The starting design was an antibody Fv, with a heavy chain (HC) and a light chain (LC), set against the strands and neighbouring loops of disease resistance protein At3g14460 from Ziziphus jujuba var. spinosa.

Target: MESFPEGGLPSKLKGLLVSKCTSLIKNRNDWNLRALQALEFFDFRDDANVKSFPGKDLLPPTLTWLSIGPLASLKRLDMKELQQLTSLKCLIIKECPKLKKLPRLPASLTCLTINECPALKKRCQREKGKDWNIISHIPRIHIDHEPV

Starting design: VH: EVQLQESGPSLVKPSQTLSLTCSVTGDAFEPYYWSWIRKFPGNKLEYMGYIAPFGLTLYHPSLKSRISITRDTSKNQHYLQLSSVTTEDTATYYCANESLRYWGEGTLVTVSA VL: DIVLTQSPATLSVTPGDSVSLSCRASQSISISLHWYQQKSHESPRLLIKYSSTLESGIPSRFSGSGSGTDFTLSINSVETEDFGMYFCQQSYESPYTFGGGTKLEIK

Predicted structure:
Amino acid sequence: MESFPEGGLPSKLKGLLVSKCTSLIKNRNDWNLRALQALEFFDFRDDANVKSFPGKDLLPPTLTWLSIGPLASLKRLDMKELQQLTSLKCLIIKECPKLKKLPRLPASLTCLTINECPALKKRCQREKGKDWNIISHIPRIHIDHEPV
Amino acid sequence: EVQLQESGPSLVKPSQTLSLTCSVTGDAFEPYYWSWIRKFPGNKLEYMGYIAPFGLTLYHPSLKSRISITRDTSKNQHYLQLSSVTTEDTATYYCANESLRYWGEGTLVTVSA
Amino acid sequence: DIVLTQSPATLSVTPGDSVSLSCRASQSISISLHWYQQKSHESPRLLIKYSSTLESGIPSRFSGSGSGTDFTLSINSVETEDFGMYFCQQSYESPYTFGGGTKLEIK
């Protein structure tokens, strides 16, 4: 989905994939994703402009899976906003070449996948990486398609 | 290690639907994103689209009226359907993961009357 | 769509030569440029991700550089197993696109 649909989004929507749509970040109140009480999966991808994600009040707390990337300019994940995702089970970060470190992640998280994020991969190396203590408690971690 | 293999008919008549299967073996990366790519005669590669978790898809804009990518997670298989084919759809078809690190062997599909 | 132009189309060399392959993007793609090798009757093989990150298992004689619009794949001291096609690919924005390829062949 690349633009805001006329009439809004269906209230029973369980999954949403948004590609190449900077307007979602700029006009979040028009999209009103937080009103989607059934939304379980959100994928934000193929955006060249976003430097931080998700920003205030974008994502509903019903999410259980969050996937981001490719995001060519992403430098920062907002800790406060991610911590509000209290149902989040799986976080997938893929192809974010400028993302260099992780914030503290929600305690609910049981699955973390980091693929094709070279700067982040270095920081998340088992026991040696500067961000290892942030992720070491997560039961299932995959980096570049391999369990850690 | 992940292994991918394409299968399906090697000859399809114009106006018919091209249908291919990608079988995935090895370690499962949940959730999965799986891509289809084709290589035309003359070595031109085209990224056709992918399927994401929860059955969501993203297709190349020039193909979106004719393409369907689906999956059966119980069989570890992903499917490509391309309708209304012409001789210009003759190509070697590959399945791959989203980041294009793992590729299948490729299968040549010829569209000929 | 972002167009990737690879040059030269064909590069004829003797084993032991050092070579550079060029990929130019029609707009800035930051470092979101990847390199693949494809030998005859084989599938593409990922060599370099994000302009310069060498994939595990790829010989150190391969390297990549560049950002923005101009990217280079370098092979230091070409070996006989390196002959084949080389493609660049961008993941900066959808639809993802490939270059037309450079054929590396024996002189």
């Amino acid at each position: 989905m690349e633009s805001f649909p006329e009439g809004g989004l269906p209230s029973k929507l369980k999954g949403l994939l948004v590609s190449k749509c900077t307007s979602l970040i700029k006009n979040r109140n028009d999209w009103n994703l937080r009103a989607l009480q059934a939304l379980e999966f959100f994928d934000f991808r193929d955006d060249a402009n976003v430097k931080s994600f998700p920003g205030k009040d974008l994502l509903p707390p019903t999410l259980t899976w969050l996937s981001i990337g490719p995001l060519a300019s992403l430098k920062r994940l907002d800790m406060k906003e991610l911590q509000q995702l209290t149902s989040l089970k799986c976080l997938i970060i893929k192809e974010c070449p400028k993302l260099k470190k992780l914030p503290r992640l929600p305690a609910s998280l049981t699955c973390l996948t980091i693929n094709e994020c070279p700067a982040l991969k270095k920081r998340c190396q088992r026991e040696k990486g500067k961000d290892w203590n942030i992720i070491s408690h997560i039961p299932r971690i995959h980096i570049d398609h391999e369990p850690v | 290690e992940v292994q991918l293999q394409e299968s399906g008919p090697s000859l399809v008549k114009p106006s018919q639907t091209l249908s291919l299967t990608c079988s995935v073996t090895g370690d499962a990366f949940e959730p999965y994103y799986w891509s289809w790519i084709r290589k035309f005669p003359g070595n031109k590669l085209e990224y056709m689209g992918y399927i994401a978790p929860f059955g969501l898809t993203l297709y190349h804009p020039s193909l979106k009226s004719r393409i369907s990518i689906t999956r059966d997670t119980s069989k570890n298989q992903h499917y490509l359907q391309l309708s209304s084919v012409t001789t210009e759809d003759t190509a070697t078809y590959y399945c791959a993961n989203e980041s294009l690190r793992y590729w299948g062997e490729g299968t040549l599909v010829t569209v000929s009357a | 769509d972002i167009v990737l132009t690879q040059s030269p189309a064909t590069l004829s060399v003797t084993p032991g030569d050092s070579v550079s392959l060029s990929c130019r993007a029609s707009q800035s793609i930051s470092i979101s440029l990847h390199w693949y090798q494809q030998k005859s009757h084989e599938s593409p093989r990922l060599l370099i991700k994000y302009s310069s990150t060498l994939e595990s298992g790829i010989p150190s004689r391969f390297s990549g550089s560049g950002s923005g619009t101009d990217f280079t794949l370098s092979i230091n001291s070409v070996e006989t197993e390196d002959f084949g096609m080389y493609f660049c690919q961008q993941s900066y924005e959808s639809p993802y696109t490939f270059g037309g390829g450079t054929k590396l062949e024996i002189k």

All structures and outcomes here were computed, and none was measured. Numbering runs sequentially along each chain, and residues without an HC or LC label belong to the target.

HC P53, HC F54 and HC L56 covered a hydrophobic patch formed by L17, F41 and W65. Beside it, HC Y33 hydrogen-bonded to D43, S67 and K94, and HC E98 formed salt bridges with R45 and K94. The LC lay over the loops around D46, E95 and E116.

## Mutant 1: HC 32

The predicted outcome of HC Y32->E for target engagement was a loss. Neither side chain made steady contact, so the effect was probably indirect: the pose shifted, and HC Y33 lost its hydrogen bonds to S67 and K94.

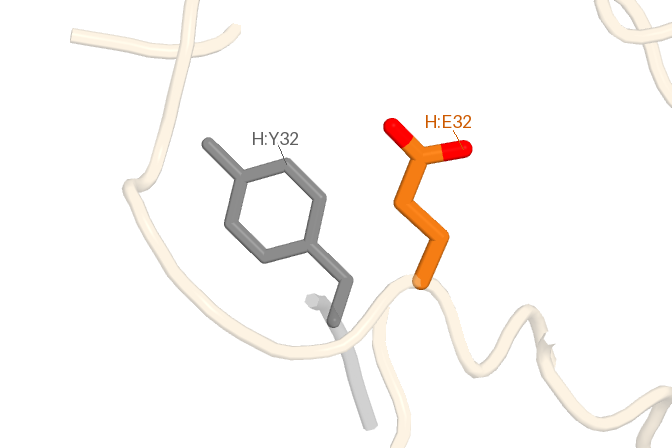
HC Y32->E, with the old side chain gray and the new one orange; target residues, blue in close-ups, are too distant to appear here. Here and below, any dashes link polar atoms that lie close in one sampled model; the description keeps to bonds found in a majority of the models.

## Mutant 2: HC 33 and 54

The variant with HC Y33->L and HC F54->L showed poorer predicted binding. Lacking a hydroxyl, HC L33 could not bond to D43, S67 or K94, while HC L54 kept E40 but left F41 and W65. The pose moved, and either mutation could have been responsible.

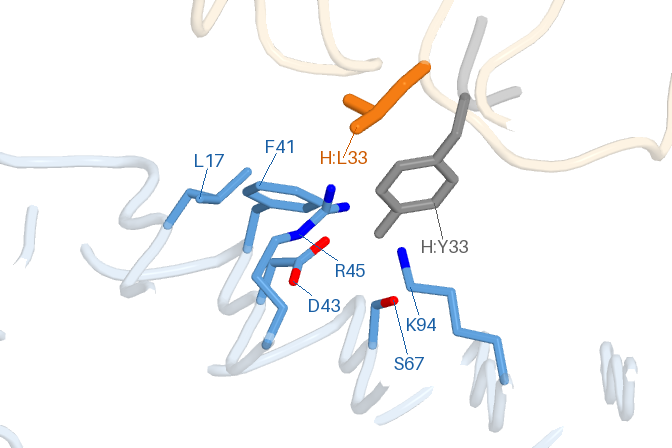
HC Y33->L with target D43, S67 and K94.

## Mutant 3: HC 29, 30, 54 and 102

With HC F29->L, HC E30->R, HC F54->T and HC Y102->I, the Fv was expected to bind less tightly than the best design so far. The rings at HC 29 and 102 had packed against H145, and their replacements made no lasting contact. HC R30 reached H142 and H145 instead, and HC T54 retained F41 and W65, but this apparently did not compensate.

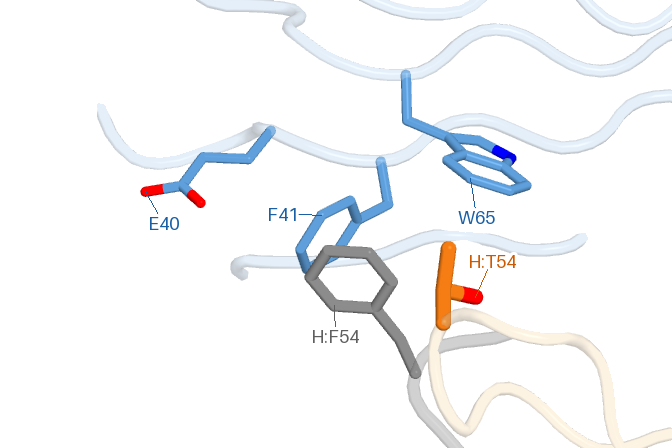
HC F54->T with target E40, F41 and W65.

## Mutant 4: HC 29 and 33, LC 32 and 50

For HC F29->I, HC Y33->K, LC S32->A and LC Y50->N together, computed binding strength shrank sharply. No reliable pose emerged, so the new contacts were unknown. Removing the tyrosines that had bonded to D43 and E95 was one plausible cause.

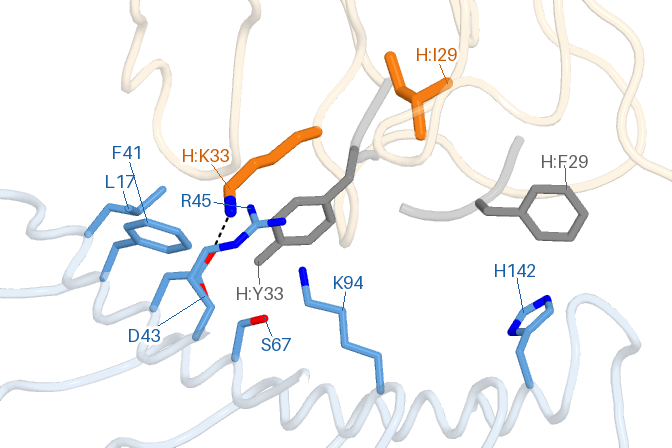
HC Y33->K and HC F29->I with target D43, R45, K94 and H142.

## Mutant 5: LC 30

Under LC S30->D, interaction with the target was predicted to be favoured. The serine had only grazed K98, whereas aspartate formed a salt bridge with it, the likely source of the gain. This became the best design so far.

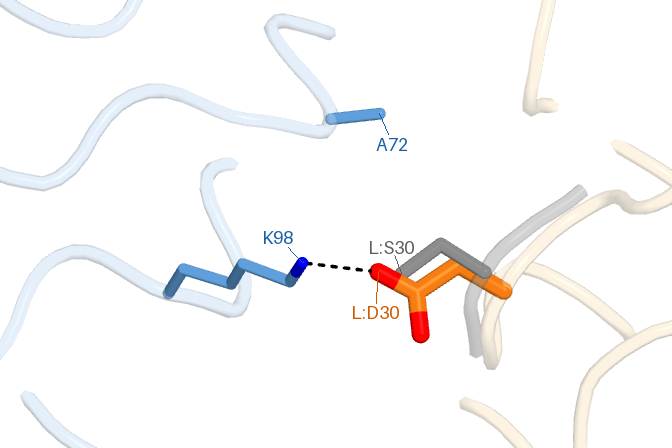
LC S30->D with target A72 and K98.

## Mutant 6: HC 55 and LC 55

Computationally, the binder carrying HC G55->D and LC E55->M bound favourably compared with the best design so far. LC E55 had sat near the similarly charged E116, so neutral methionine may have relieved a repulsion. HC 55 had no steady contact before or after. Neither mutation was tested alone, and both were carried forward.

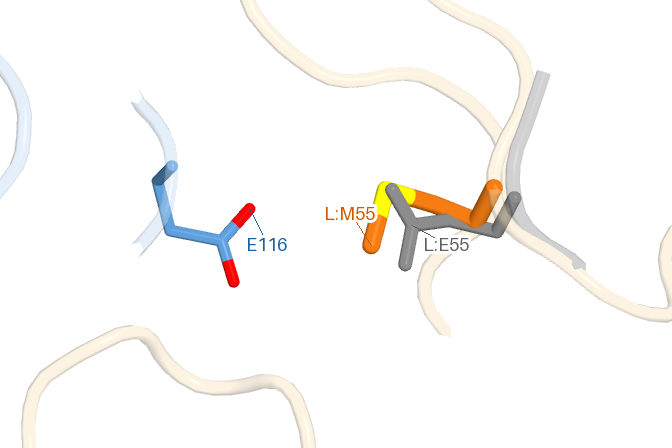
LC E55->M with target E116.

## Mutant 7: HC 32

On this new background, HC Y32->E brought essentially no change in predicted engagement. HC Y32 now packed against W65, which glutamate only brushed, but new packing by HC F29 on P147 and HC E30 on H145 may have offset that. The mutation was not kept.

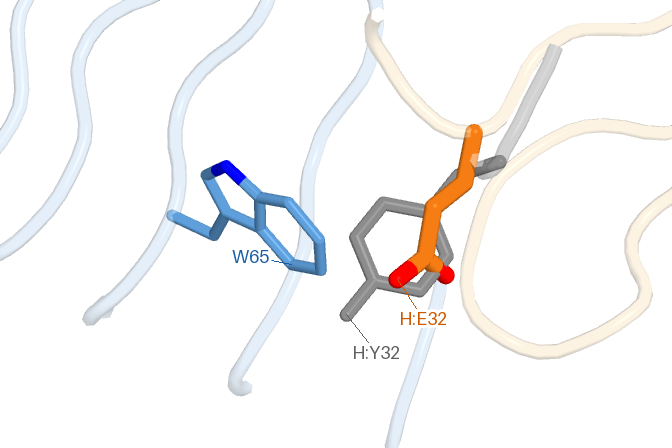
HC Y32->E with target W65.

## Mutant 8: HC 54

The HC F54->H variant showed poorer modelled binding. Histidine stayed on F41 and hydrogen-bonded to E40, but gave up phenylalanine's packing against K14 and E40. A nonpolar ring seemed to suit this edge of the hydrophobic patch better.

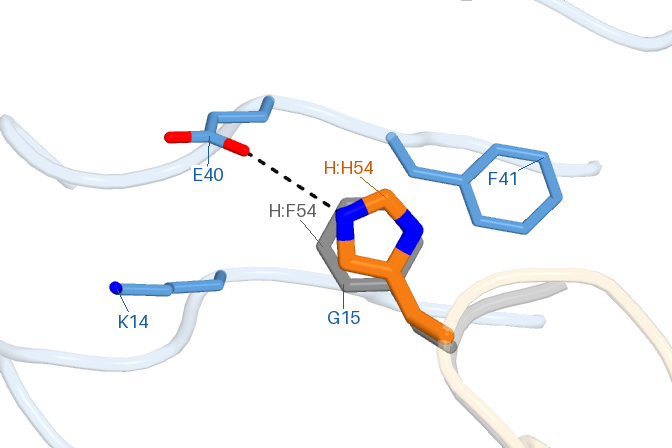
HC F54->H with target K14, E40 and F41.

## Mutant 9: LC 51

The LC S51->A variant was expected to bind about as well as the best design so far. Neither residue held a target contact, and the serine stayed.

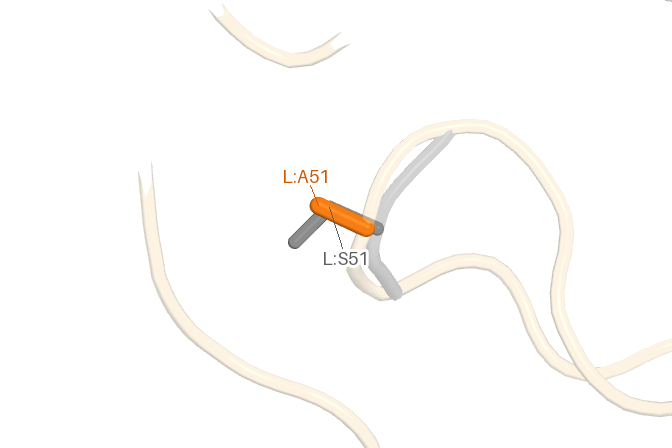
LC S51->A, with no target residue near enough to draw.

## Mutant 10: HC 32 and 54

For HC Y32->D with HC F54->G, predicted binding strength fell steeply. HC D32 lost W65, and glycine had no side chain to lay against E40 and F41. The pose shifted and HC Y33 lost its bond to S67, suggesting that removing both rings unsettled their neighbours too.

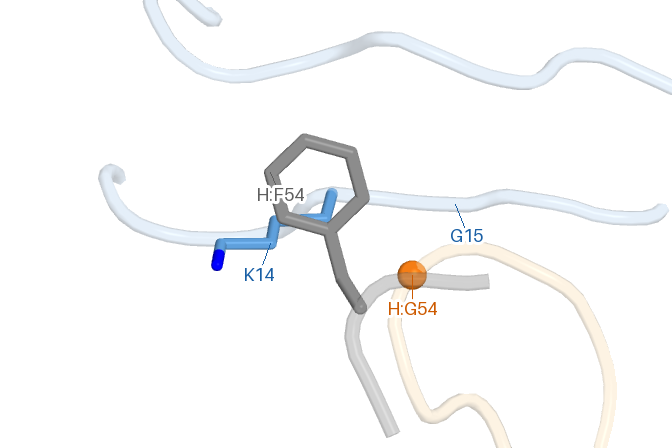
HC F54->G with target K14 and G15, the old binder overlaid on the new pose.

## Mutant 11: HC 33, 54, 56 and 58

Under HC Y33->N, HC F54->V, HC L56->F and HC L58->K, the modelled interaction was strongly disfavoured. Asparagine lost the bonds to D43 and S67, probably for lack of reach. HC V54 kept E40 and F41, but HC F56 left L16 and L17, and HC K58 found no partner. With the pose also shifting, no single cause could be isolated.

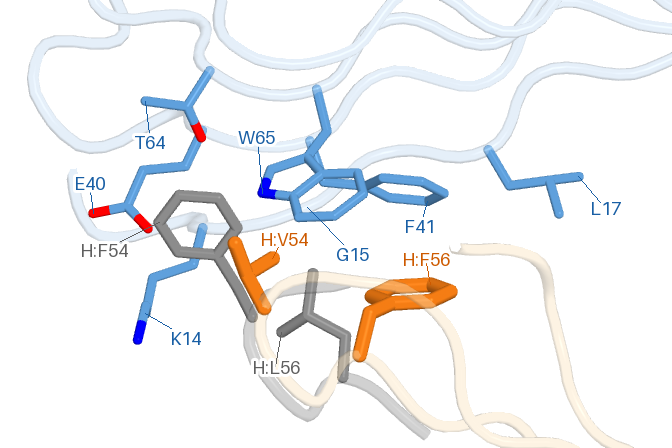
HC F54->V and HC L56->F with target G15, L17, E40 and F41, the old binder overlaid on the new pose.

## Mutant 12: HC 31, 32 and 53, LC 32

Computationally, the binder carrying HC P31->N, HC Y32->E, HC P53->L and LC S32->L bound better than the best design so far. Where proline had made no steady contact, HC N31 packed against W65 and I92 and hydrogen-bonded to T113. HC E32 traded W65 for a hydrogen bond to H145, HC L53 stayed on F41 and W65, and the larger LC L32 settled against A72. Broader coverage of the target may explain the joint gain, and all four were carried forward.

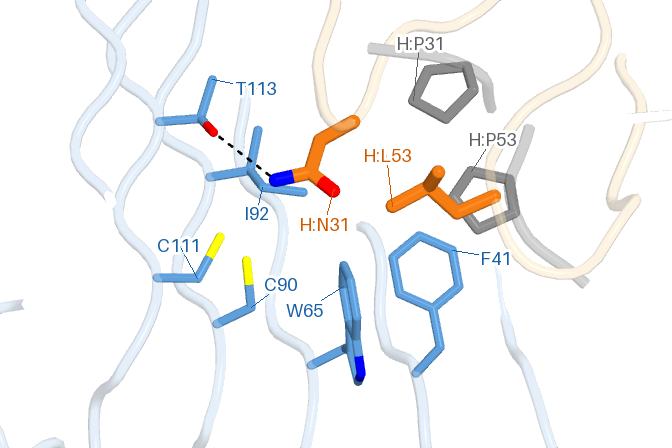
HC P53->L and HC P31->N with target F41, W65, I92 and T113.

## Mutant 13: HC 31, 32 and 53, LC 94

The predicted outcome of HC N31->P, HC E32->Y, HC L53->P and LC S94->L was a large loss. The HC reversions removed the bonds from HC 31 to T113 and HC 32 to H145, although packing on F41, W65 and I92 survived. LC L94 merely skimmed S19, and the salt bridges to R140 and K98 disappeared. The reversions could not be judged apart from the LC mutation.

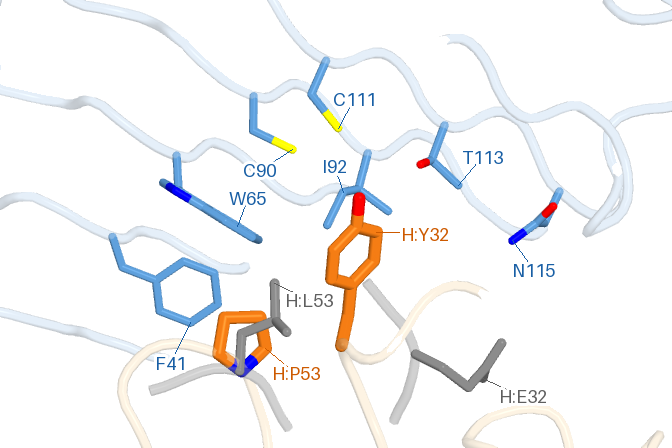
HC E32->Y and HC L53->P with target F41, W65 and I92.

## Mutant 14: LC 55

The LC M55->Y variant showed about the same predicted binding and was not kept. Tyrosine packed against E116 and hydrogen-bonded to it, where methionine had hardly reached. Avoiding a negative charge here may have mattered more than adding contact.

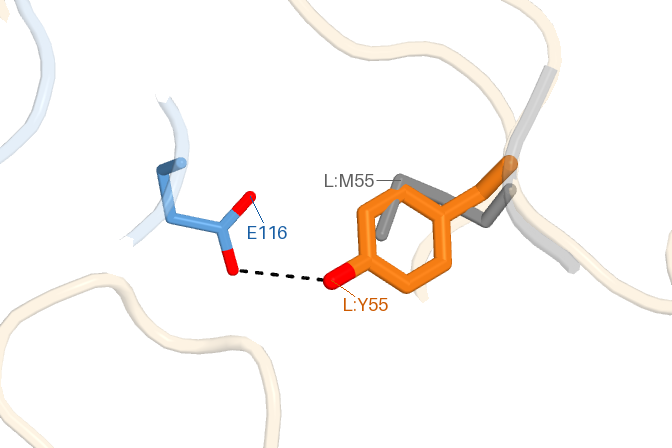
LC M55->Y with target E116.

## Mutant 15: HC 28

The HC A28->L variant was expected to bind about as tightly as the best design so far. Alanine had only brushed H145 and leucine made no steady contact, so little seemed at stake. Alanine remained.

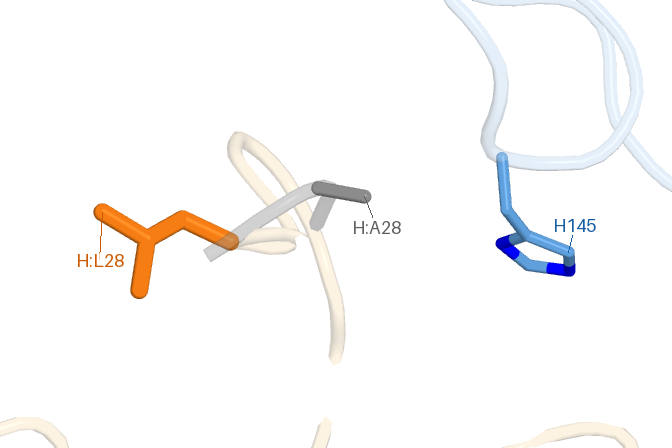
HC A28->L with target H145.

## Mutant 16: LC 94 and 96

For LC S94->R with LC Y96->W, computed binding strength shrank. Arginine replaced serine's faint contacts with a salt bridge to D46, but also approached the positive R45. Tryptophan rested on P70 and lost tyrosine's hydrogen bonds to R45 and D46. Either cost could have outweighed the new bridge.

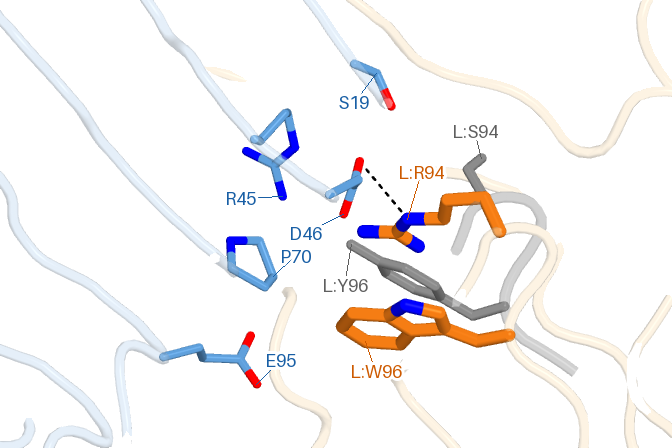
LC S94->R and LC Y96->W with target R45, D46 and P70.

## Mutant 17: LC 91

Under LC S91->T, the predicted interaction was essentially unaffected. Serine had lightly touched P70 and E95, and the similar threonine just grazed E95. The mutation was not adopted.

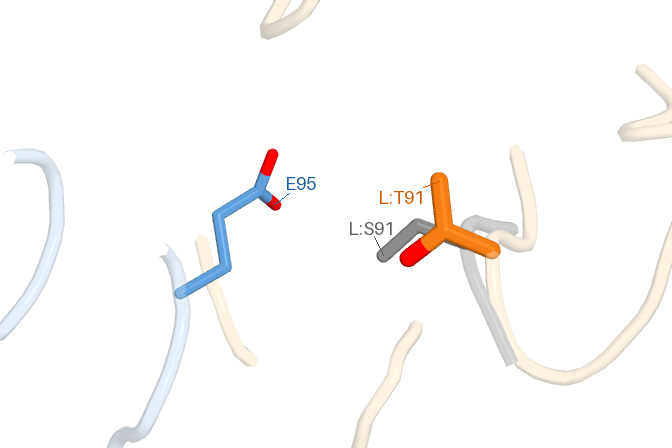
LC S91->T with target E95.

## The final design and what the target wants

Mutant 12 was the best overall, with far better predicted binding than the start and a confidently modelled interface. It carried HC P31->N, HC Y32->E, HC P53->L, HC G55->D, LC S30->D, LC S32->L and LC E55->M.

Final design: VH: EVQLQESGPSLVKPSQTLSLTCSVTGDAFENEYWSWIRKFPGNKLEYMGYIALFDLTLYHPSLKSRISITRDTSKNQHYLQLSSVTTEDTATYYCANESLRYWGEGTLVTVSA VL: DIVLTQSPATLSVTPGDSVSLSCRASQSIDILLHWYQQKSHESPRLLIKYSSTLMSGIPSRFSGSGSGTDFTLSINSVETEDFGMYFCQQSYESPYTFGGGTKLEIK

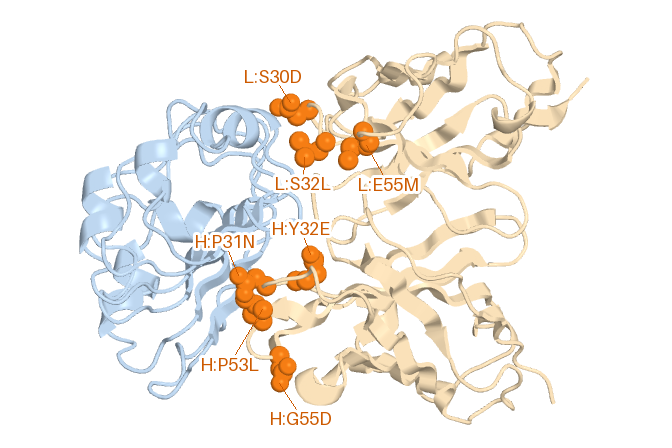
The final complex, with the target pale blue, the binder pale orange and side chains that differ from the start as orange spheres.

The predictions favoured nonpolar cover over L17, F41 and W65, supplied by phenylalanine at HC 54 and leucines at HC 53 and 56. The polar residues alongside were met by tyrosines at HC 33, HC 50 and LC 96, with HC E98 pairing with R45 and K94, while LC Y50 lay across E95 and E116. At the rim, the predictions favoured an acid at LC 30 facing K98. Grouped mutations also pointed, less certainly, to a neutral LC 55 near E116, a small polar HC 31 near T113 and a hydrophobic LC 32 against A72.

They argued against replacing HC F54 or HC Y33, since every mutant that did so fared worse, although only HC 54 was changed alone. They also suggested avoiding like charges beside R45 or E116, and expecting little from swaps at positions that scarcely reach the target, unless the new side chain finds a suitable partner.